The target is an ACT domain-containing protein from Bacillaceae.

Target sequence: MEIEILGYDRRGLLNEVLQAVNETKTNISSVSGKSDRNKVATIHMAIFIQNINHLHKVVERIKQIKDIYSVRRFMN

Starting nanobody (VHH), numbered sequentially along the chain: EVQLVESGGGLVQTGGSLRLSCTASGSISSFFFMGWYRQVPGTQYELVAGILSNGNMFYEDSVKGRFTISRDNAKNTLYLQMNSLKPEDTGMYYCAGNLKRTKKESWGQGTQVTVSS

Predicted structure:
Amino acid sequence: MEIEILGYDRRGLLNEVLQAVNETKTNISSVSGKSDRNKVATIHMAIFIQNINHLHKVVERIKQIKDIYSVRRFMN
Amino acid sequence: EVQLVESGGGLVQTGGSLRLSCTASGSISSFFFMGWYRQVPGTQYELVAGILSNGNMFYEDSVKGRFTISRDNAKNTLYLQMNSLKPEDTGMYYCAGNLKRTKKESWGQGTQVTVSS
């Protein structure tokens, strides 16, 4: 499953997202992060989710990070 | 707390190579994630390459096939081998990582990479 995280581009934002996901005991298979000229960071992360409750825990933990705007399922 | 110190930056011509090293003051096995970020002055940080404690490696699309991240646990050192360098690879390169048990992150001071045409 892939998720998209949007936030304010600052030093350490991606590291805090990685830490939050790791604390939910979620396996991460891939991650990428880019920022645009408006200081919006876009993080795409592929994670192994067991069920919807597991997904909700991951999303809620990420949303607690300062400077996160949104977390949503990444749809191609 | 684990300190990170980068080295290996410098000036190089297009097509050249550099190897960055990041030496930790403690065991790098204490990190669940380590990576290399780059920044052009006045702009955002970009994850160039990263490695998880389970060995999974990640690369920014523009560096895939040219850059290789690796680590040597015995030397407590993270490496970034940069081949086929381009002017757009110019920037300040930082080593950073997240400790397994805290939200605390460690960042180095940076090493400048400049690629001339």
């Amino acid at each position: 499953m892939e998720i998209e995280i949007l936030g304010y581009d600052r030093r350490g934002l991606l590291n805090e997202v990685l830490q939050a996901v790791n604390e939910t005991k979620t396996n991460i298979s891939s991650v990428s992060g880019k920022s645009d000229r408006n200081k919006v960071a876009t993080i795409h992360m592929a994670i192994f989710i067991q069920n919807i409750n597991h997904l909700h825990k991951v999303v809620e933990r990420i949303k607690q990070i300062k400077d996160i705007y949104s977390v949503r399922r990444f749809m191609n | 707390e684990v300190q990170l110190v980068e080295s290996g930056g410098g000036l190089v011509q297009t097509g050249g190579s550099l190897r960055l090293s990041c030496t930790a003051s403690g065991s790098i096995s204490s990190f669940f994630f380590m990576g290399w970020y780059r920044q052009v002055p006045g702009t955002q940080y970009e994850l160039v390459a990263g490695i998880l404690s389970n060995g999974n490696m990640f690369y920014e699309d523009s560096v895939k096939g040219r850059f290789t991240i690796s680590r040597d646990n015995a030397k407590n050192t993270l490496y970034l081998q940069m081949n086929s360098l381009k002017p757009e690879d110019t920037g300040m390169y930082y080593c950073a990582g997240n400790l397994k048990r805290t939200k605390k992150e460690s960042w180095g001071q940076g090493t400048q990479v400049t690629v001339s045409s």

All structures and changes in binding described here come from prediction, not measurement.

The first variant carries A96S, at the base of the binder's CDR3, and it ranks higher than the starting design. Alanine only grazes N15 on the target's helix, whereas serine forms a hydrogen bond with it. The hydroxyl probably helps by giving the target's amide a polar partner while adding very little bulk. This variant becomes the reference, the design that new mutations are made on and compared with.

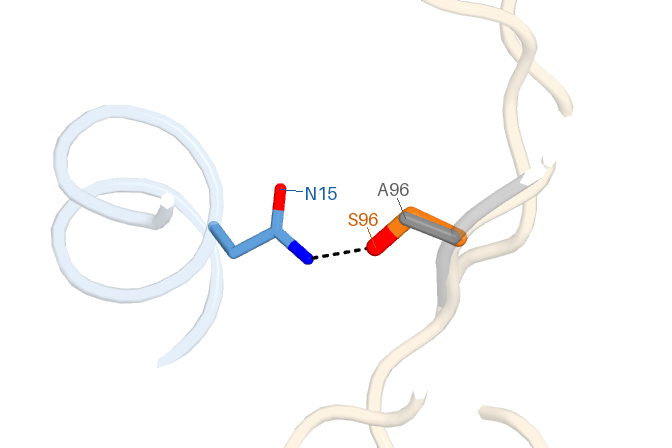
Binder mutation A96S beside target N15, with the old side chain in gray, the new one in orange and the target in blue. The close-ups each come from a single predicted structure, whose polar contacts are dashed; only those that persist from model to model count as bonds in the text.

With F58D in CDR2 and E105S in CDR3, predicted affinity falls sharply. In the reference, binder F58 lies across the target's strand residues S29, S30 and V31, while binder E105 rests against target N15, close to the like charge of target E16. The variant cannot be placed reliably on the target, and the loss cannot be assigned to either mutation. Neither is kept.

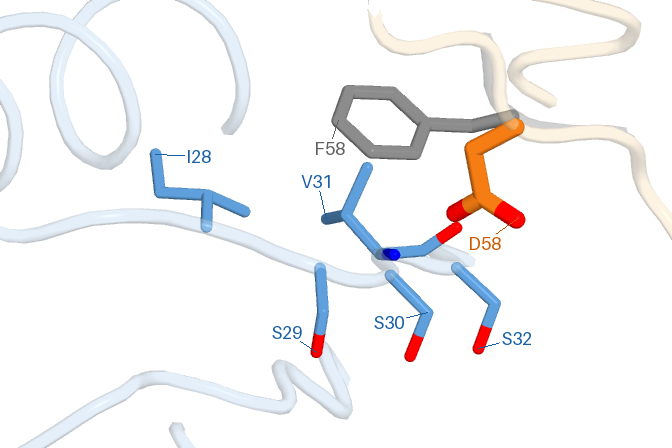
F58D near target I28, S29, S30, V31 and S32, with the variant laid onto the reference pose.

Pairing two CDR2 mutations, L52F/F58D, makes the modelled interaction stronger. Binder L52 hardly reaches target I28, but phenylalanine meets L18, I28 and V31, a hydrophobic patch spanning the target's helix and strand. Binder D58 stays against target S30 and forms a hydrogen bond with the backbone of V31. Elsewhere, binder F33 gains contact with target V31, while hydrogen bonds from binder Y37 to target N15 and from binder N56 to the target's I28 backbone disappear. Fuller hydrophobic contact and a polar anchor on the strand plausibly outweigh those losses. Both mutations enter the reference.

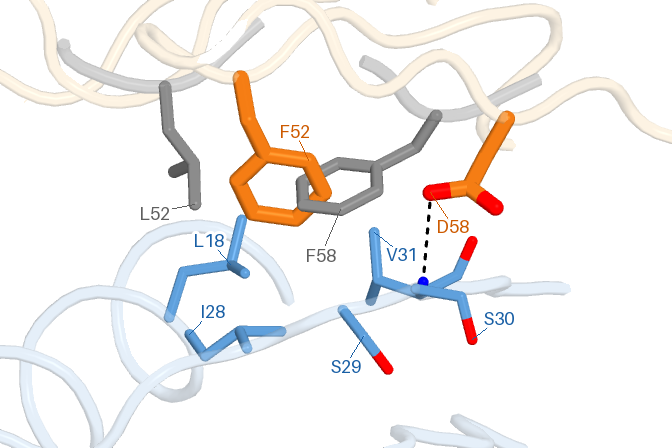
L52F and F58D with target L18, I28, S29, S30 and V31.

E105N, on its own, ranks far lower. Replacing the binder's glutamate removes a negative charge near target E16, which might be expected to help, but it also changes a side chain that leans on target N15. No dependable pose emerges to show what asparagine does there. Removing the like charge is evidently not enough, and the reference stays.

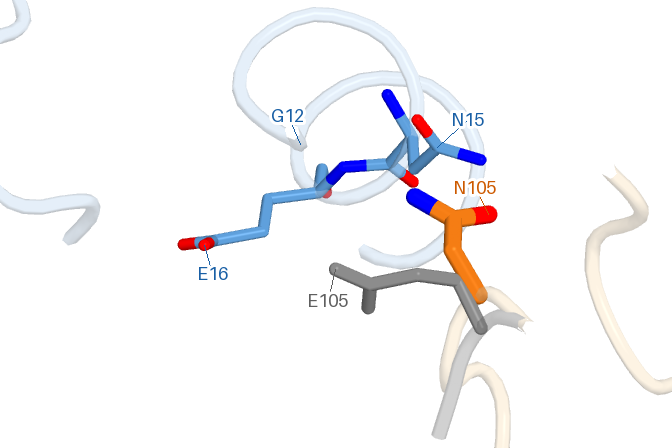
E105N near target G12, N15 and E16, with the variant laid onto the reference pose.

The modelled interaction becomes much weaker with F52N, and the binder's placement turns uncertain. The mutation exchanges the ring that covers target L18, I28 and V31 for a small polar amide. Asparagine probably covers these nonpolar side chains poorly, and they offer it no hydrogen bonds in return for the water it would shed. F52 is retained.

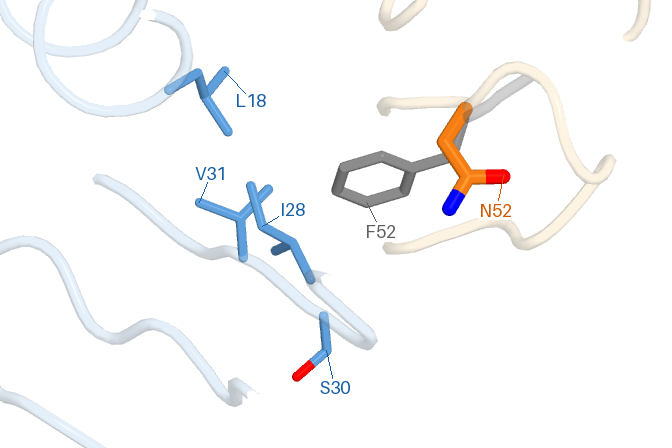
F52N near target L18, I28, S30 and V31, with the variant laid onto the reference pose.

Next comes F32Y/D58F, for which predicted affinity drops steeply. F32, in the binder's CDR1, sits against L18, Q19 and N22 on the target's helix, and tyrosine adds a hydroxyl to its ring. Restoring phenylalanine at binder position 58 removes the group that bonds to the target's V31 backbone. Either change could matter, but the model offers no trustworthy pose, and the pair is discarded.

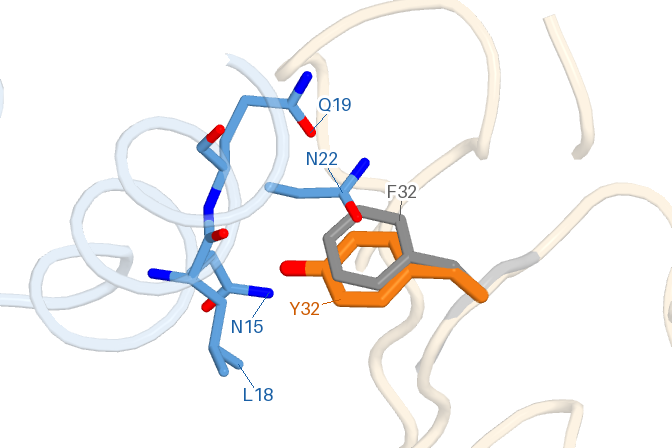
F32Y near target N15, L18, Q19 and N22, with the variant laid onto the reference pose.

D58L/S96L places leucines in CDR2 and CDR3 and ranks well below the reference. Leucine's side chain can reproduce neither the hydrogen bond from binder D58 to the target's V31 backbone nor that from binder S96 to target N15. It is also considerably bulkier than serine. With the new pose unresolved, lost polar contacts and crowding both remain possible explanations.

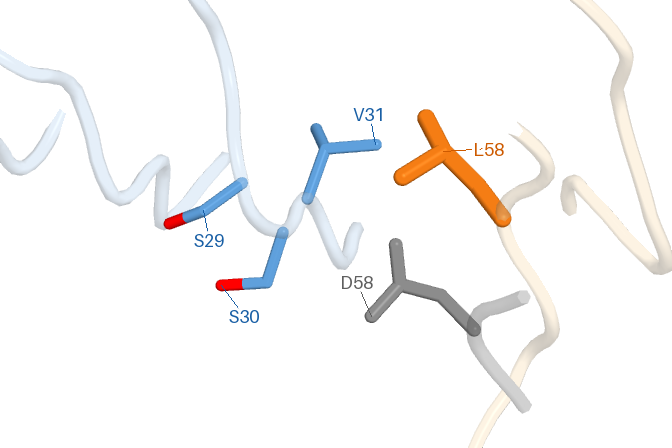
D58L beside target S29, S30 and V31.

When S96R is the only mutation, the modelled interaction weakens greatly. The binder's short hydrogen-bonding partner for target N15 gives way to a long, positively charged side chain, and no convincing complex is found. Arginine can form hydrogen bonds too, so the likelier difficulty is accommodating its size and charge at the base of CDR3. Serine stays.

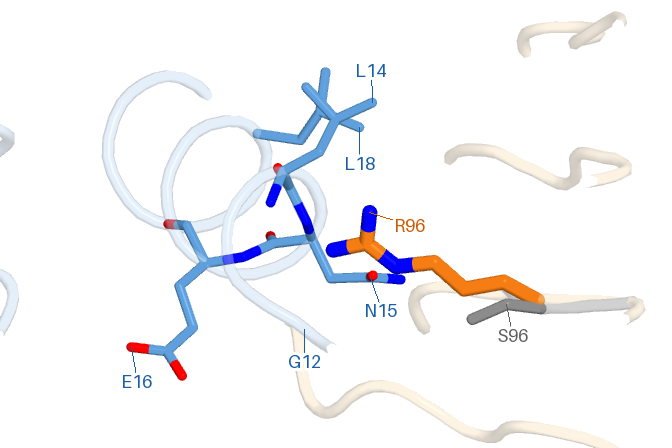
S96R near target G12, L14, N15, E16 and L18, with the variant laid onto the reference pose.

Predicted affinity rises with L99D/E105T, both in CDR3. Binder T105 preserves the contact with target N15 without putting a negative charge near target E16. Binder D99, like the leucine before it, only brushes target Q19. Nearby, binder N98 gains a hydrogen bond to Q19, while the backbone of binder T102 loses its own bond to that residue, and binder Q44 parts from target K39.

Charge relief may contribute, but it cannot be the whole explanation, because E105N also removes the charge. Threonine's branched shape or the change at position 99 could make the difference, and this variant does not separate them. The pair is carried forward in the new reference.

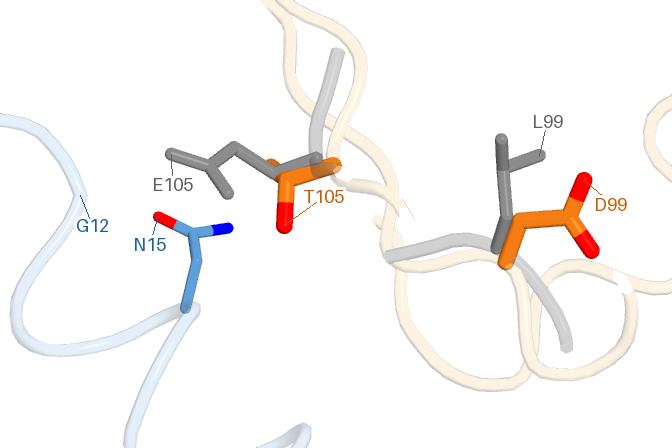
L99D and E105T, with target G12 and N15.

The CDR2 mutation N54D ranks much lower. Neither asparagine nor aspartate at this binder position makes lasting contact with the target, yet the pose shifts. Binder N56 loses its hydrogen bond to the target's S29 backbone, and binder N98 no longer nestles against target N15. The added charge may act indirectly, though the contacts do not reveal how. N54 remains.

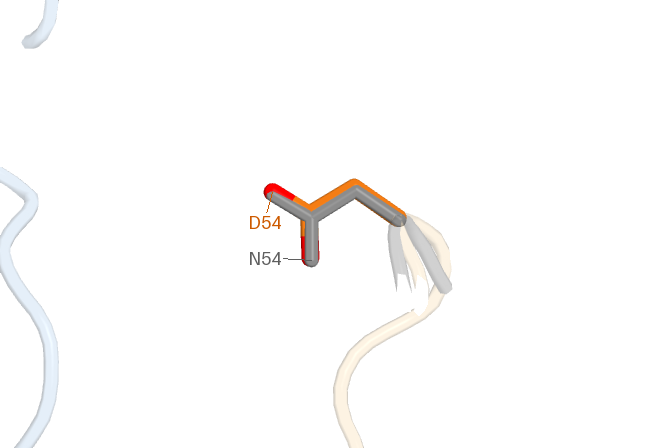
N54D, with the reference binder laid onto the new pose and no target residue close enough to be drawn.

N98A brings a large fall in predicted affinity. In the reference, this CDR3 asparagine fits against target N15 and forms hydrogen bonds with its backbone, its side chain and the side chain of target Q19. Alanine leaves only a faint contact with Q19. An amide can both donate and accept hydrogen bonds, which probably makes N98 a good match for this amide-rich face of the helix. The mutation is rejected.

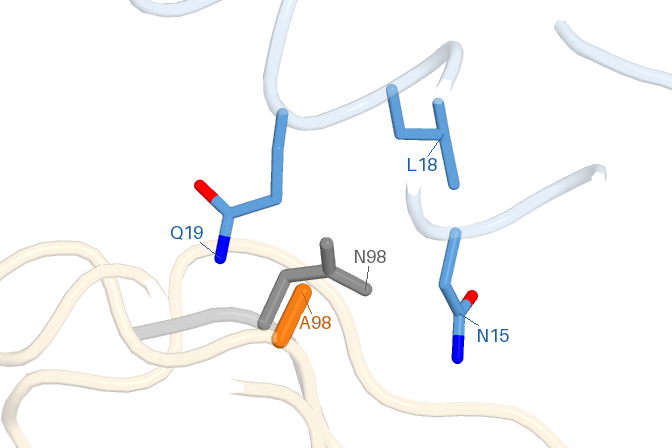
N98A with target N15, L18 and Q19.

For D99H/T105R, the modelled interaction is far weaker than for the reference. Binder D99 has little contact with target Q19 to lose, while binder T105 sits directly against target N15. Arginine might seem a natural partner for nearby target E16, but it is much larger than threonine, and no reliable pose supports such a pairing. The histidine could also be responsible, and neither change is adopted.

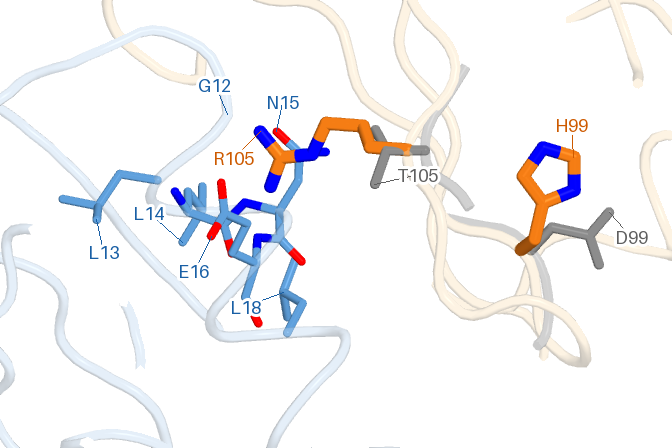
D99H and T105R near target G12, L13, L14, N15, E16 and L18, with the variant laid onto the reference pose.

F32Y, now tried alone, ranks far below the reference. The binder's ring still meets target L18 and N22, and tyrosine forms hydrogen bonds with the backbone and side chain of target Q19 in place of phenylalanine's close contact. However, binder N98 loses its bond to Q19, and binder framework residue Y37 loses contact with target L14. The hydroxyl may compete with N98 and disturb the surrounding fit, showing why a new hydrogen bond must be weighed against what it displaces. Phenylalanine is kept.

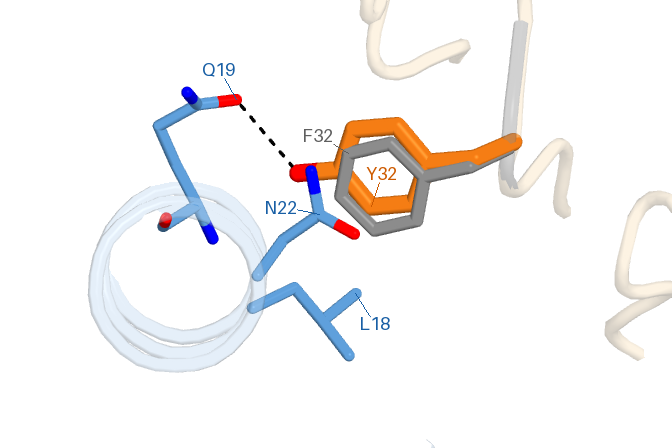
F32Y with target L18, Q19 and N22.

Predicted affinity declines sharply with the CDR2 pair F52Y/N56T. In the reference, binder F52 lies against target L18, I28, S30 and V31, and binder N56 bonds to the target's S29 backbone. Tyrosine would bring a hydroxyl into largely nonpolar surroundings, and threonine may be too short to maintain the bond. The variant's pose is too uncertain to check either idea, and the reference stands.

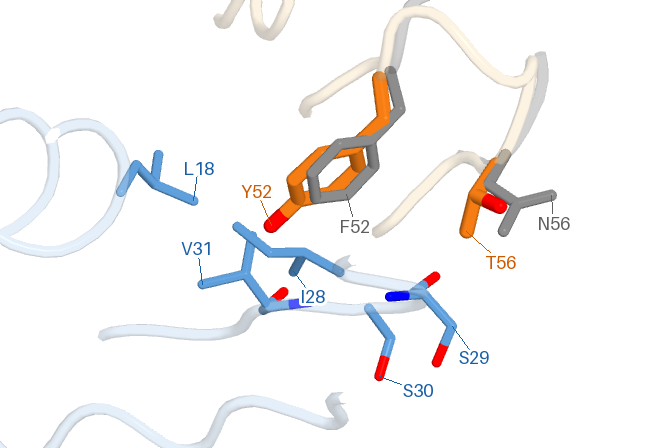
F52Y and N56T near target L18, I28, S29, S30 and V31, with the variant laid onto the reference pose.

F52L/S96A restores two starting residues and leaves predicted affinity about unchanged. Binder L52 touches target I28, S29 and S30 but gives up L18 and V31, and binder A96 loses the hydrogen bond to target N15. Meanwhile, binder N54 gains a bond to the target's I28 backbone, and binder D58 settles against target V31. These adjustments may compensate, suggesting that the value of F52 and S96 depends on the residues around them. With no clear gain, the reference keeps both.

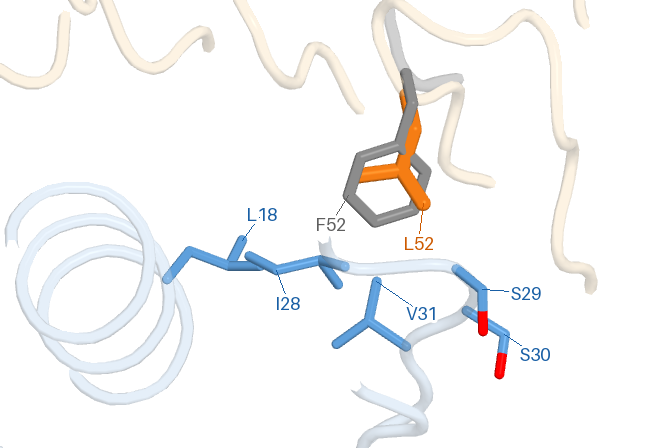
F52L with target L18, I28, S29, S30 and V31.

With S96D, the modelled interaction gets much weaker. Aspartate still touches target N15 but does not form serine's hydrogen bond, and new framework contacts, binder L47 with target V31 and binder Y94 with target R11, do not make up the deficit. Since alanine also lacks the bond and is tolerated in the previous variant, the added charge or bulk is the more likely cost. S96 is retained.

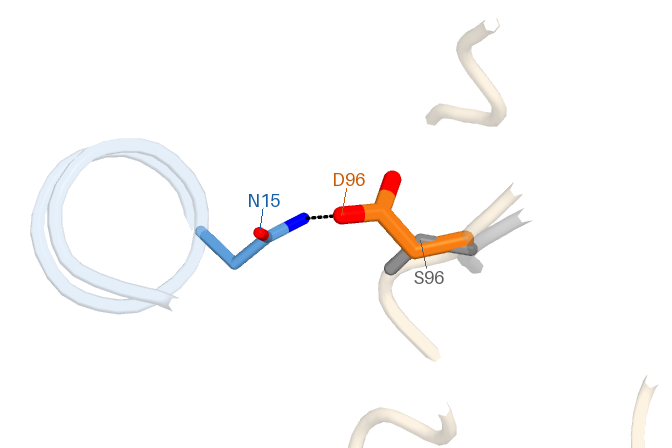
S96D beside target N15.

N98D keeps nearly the same side-chain shape, yet it ranks far lower and yields no credible pose. Binder N98 bonds to target N15, including its backbone, and to target Q19. Aspartate adds a negative charge and lacks the amide's ability to donate hydrogen bonds. Together with N98A, this suggests that the site needs the amide's chemistry as well as its shape.

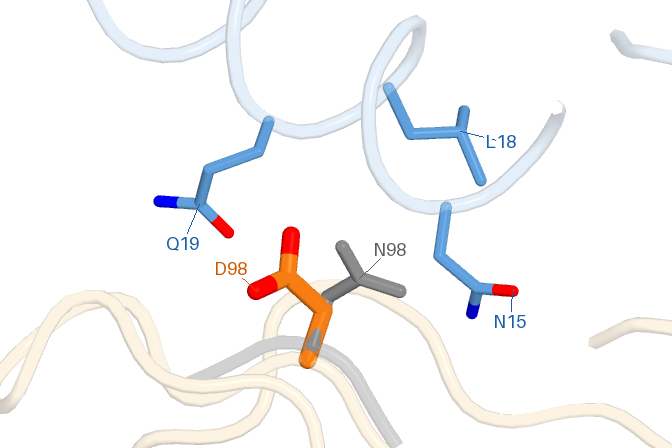
N98D near target N15, L18 and Q19, with the variant laid onto the reference pose.

N56S ranks about level with the reference. The binder's shorter serine only skims target S29, giving up the hydrogen bond that asparagine makes to its backbone. That bond apparently contributes little here, so a contact's presence in a model is not proof of its importance. The reference is unchanged.

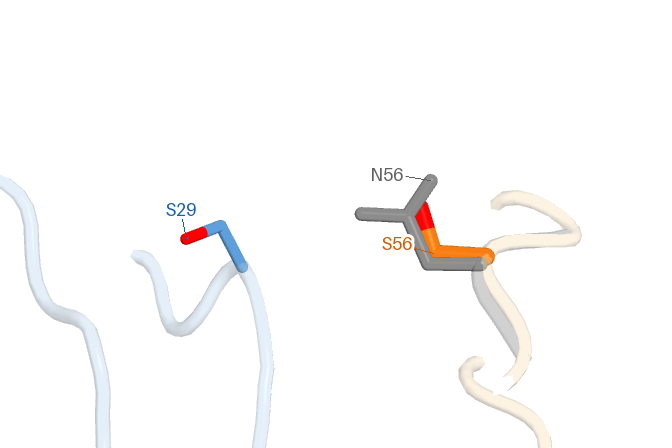
N56S beside target S29.

The CDR3 pair N98V/D99L lowers predicted affinity greatly. Binder V98 makes none of asparagine's hydrogen bonds to target N15 and Q19 and instead lies against target Y69. Binder L99 loses even the slight contact that aspartate has with Q19. The outcome agrees with the other substitutions at position 98, although a contribution from D99L cannot be excluded. The pair is not kept.

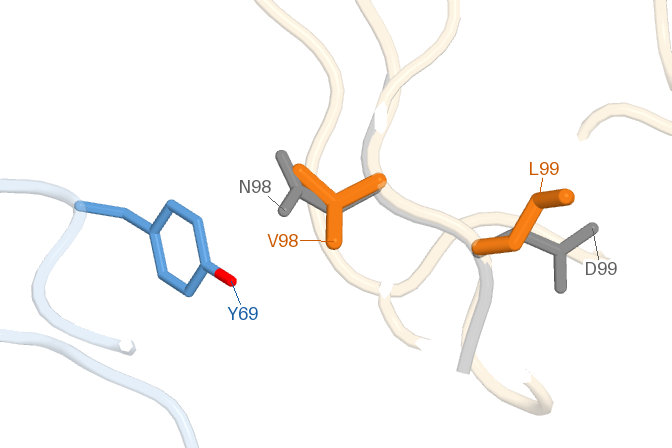
N98V and D99L with target Y69, with the reference binder laid onto the new pose.

The best design overall carries L52F/F58D/A96S/L99D/E105T. It ranks far higher than the starting nanobody, and its interface is predicted with confidence.

Final sequence: EVQLVESGGGLVQTGGSLRLSCTASGSISSFFFMGWYRQVPGTQYELVAGIFSNGNMDYEDSVKGRFTISRDNAKNTLYLQMNSLKPEDTGMYYCSGNDKRTKKTSWGQGTQVTVSS

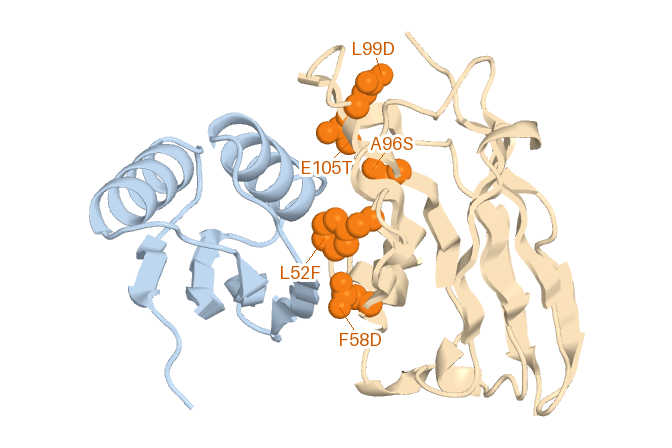
The final complex, with the target in pale blue, the binder in pale orange and the side chains that differ from the start as orange spheres.

On the target's helix, the predictions favor small or medium-sized, uncharged polar partners for N15 and Q19. Binder N98 is the clearest requirement, since every variant replacing it ranks far lower. Binder position 96 suits serine, can tolerate alanine, and should avoid bulk or charge. Threonine at binder position 105 is favored together with D99, though their separate contributions are unknown and simply neutralizing position 105 is insufficient.

Around target L18, I28 and V31, the predictions favor hydrophobic side chains: phenylalanine at binder position 32, and phenylalanine or, in some settings, leucine at 52. Tyrosine at 32 and asparagine at 52 are best avoided. Along the target's strand, binder D58 supplies a backbone hydrogen bond and is favored alongside F52, while position 56 accepts asparagine or serine. Aspartate at binder position 54 is disfavored despite its lack of steady contact.

The rest of the modelled interface is carried by binder F33 against target L18 and V31, K103 against target E23, and framework residues Y37, Y45, L47 and W107 around target R11, L14 and N15. These positions are untested, so the predictions give no reason to change them.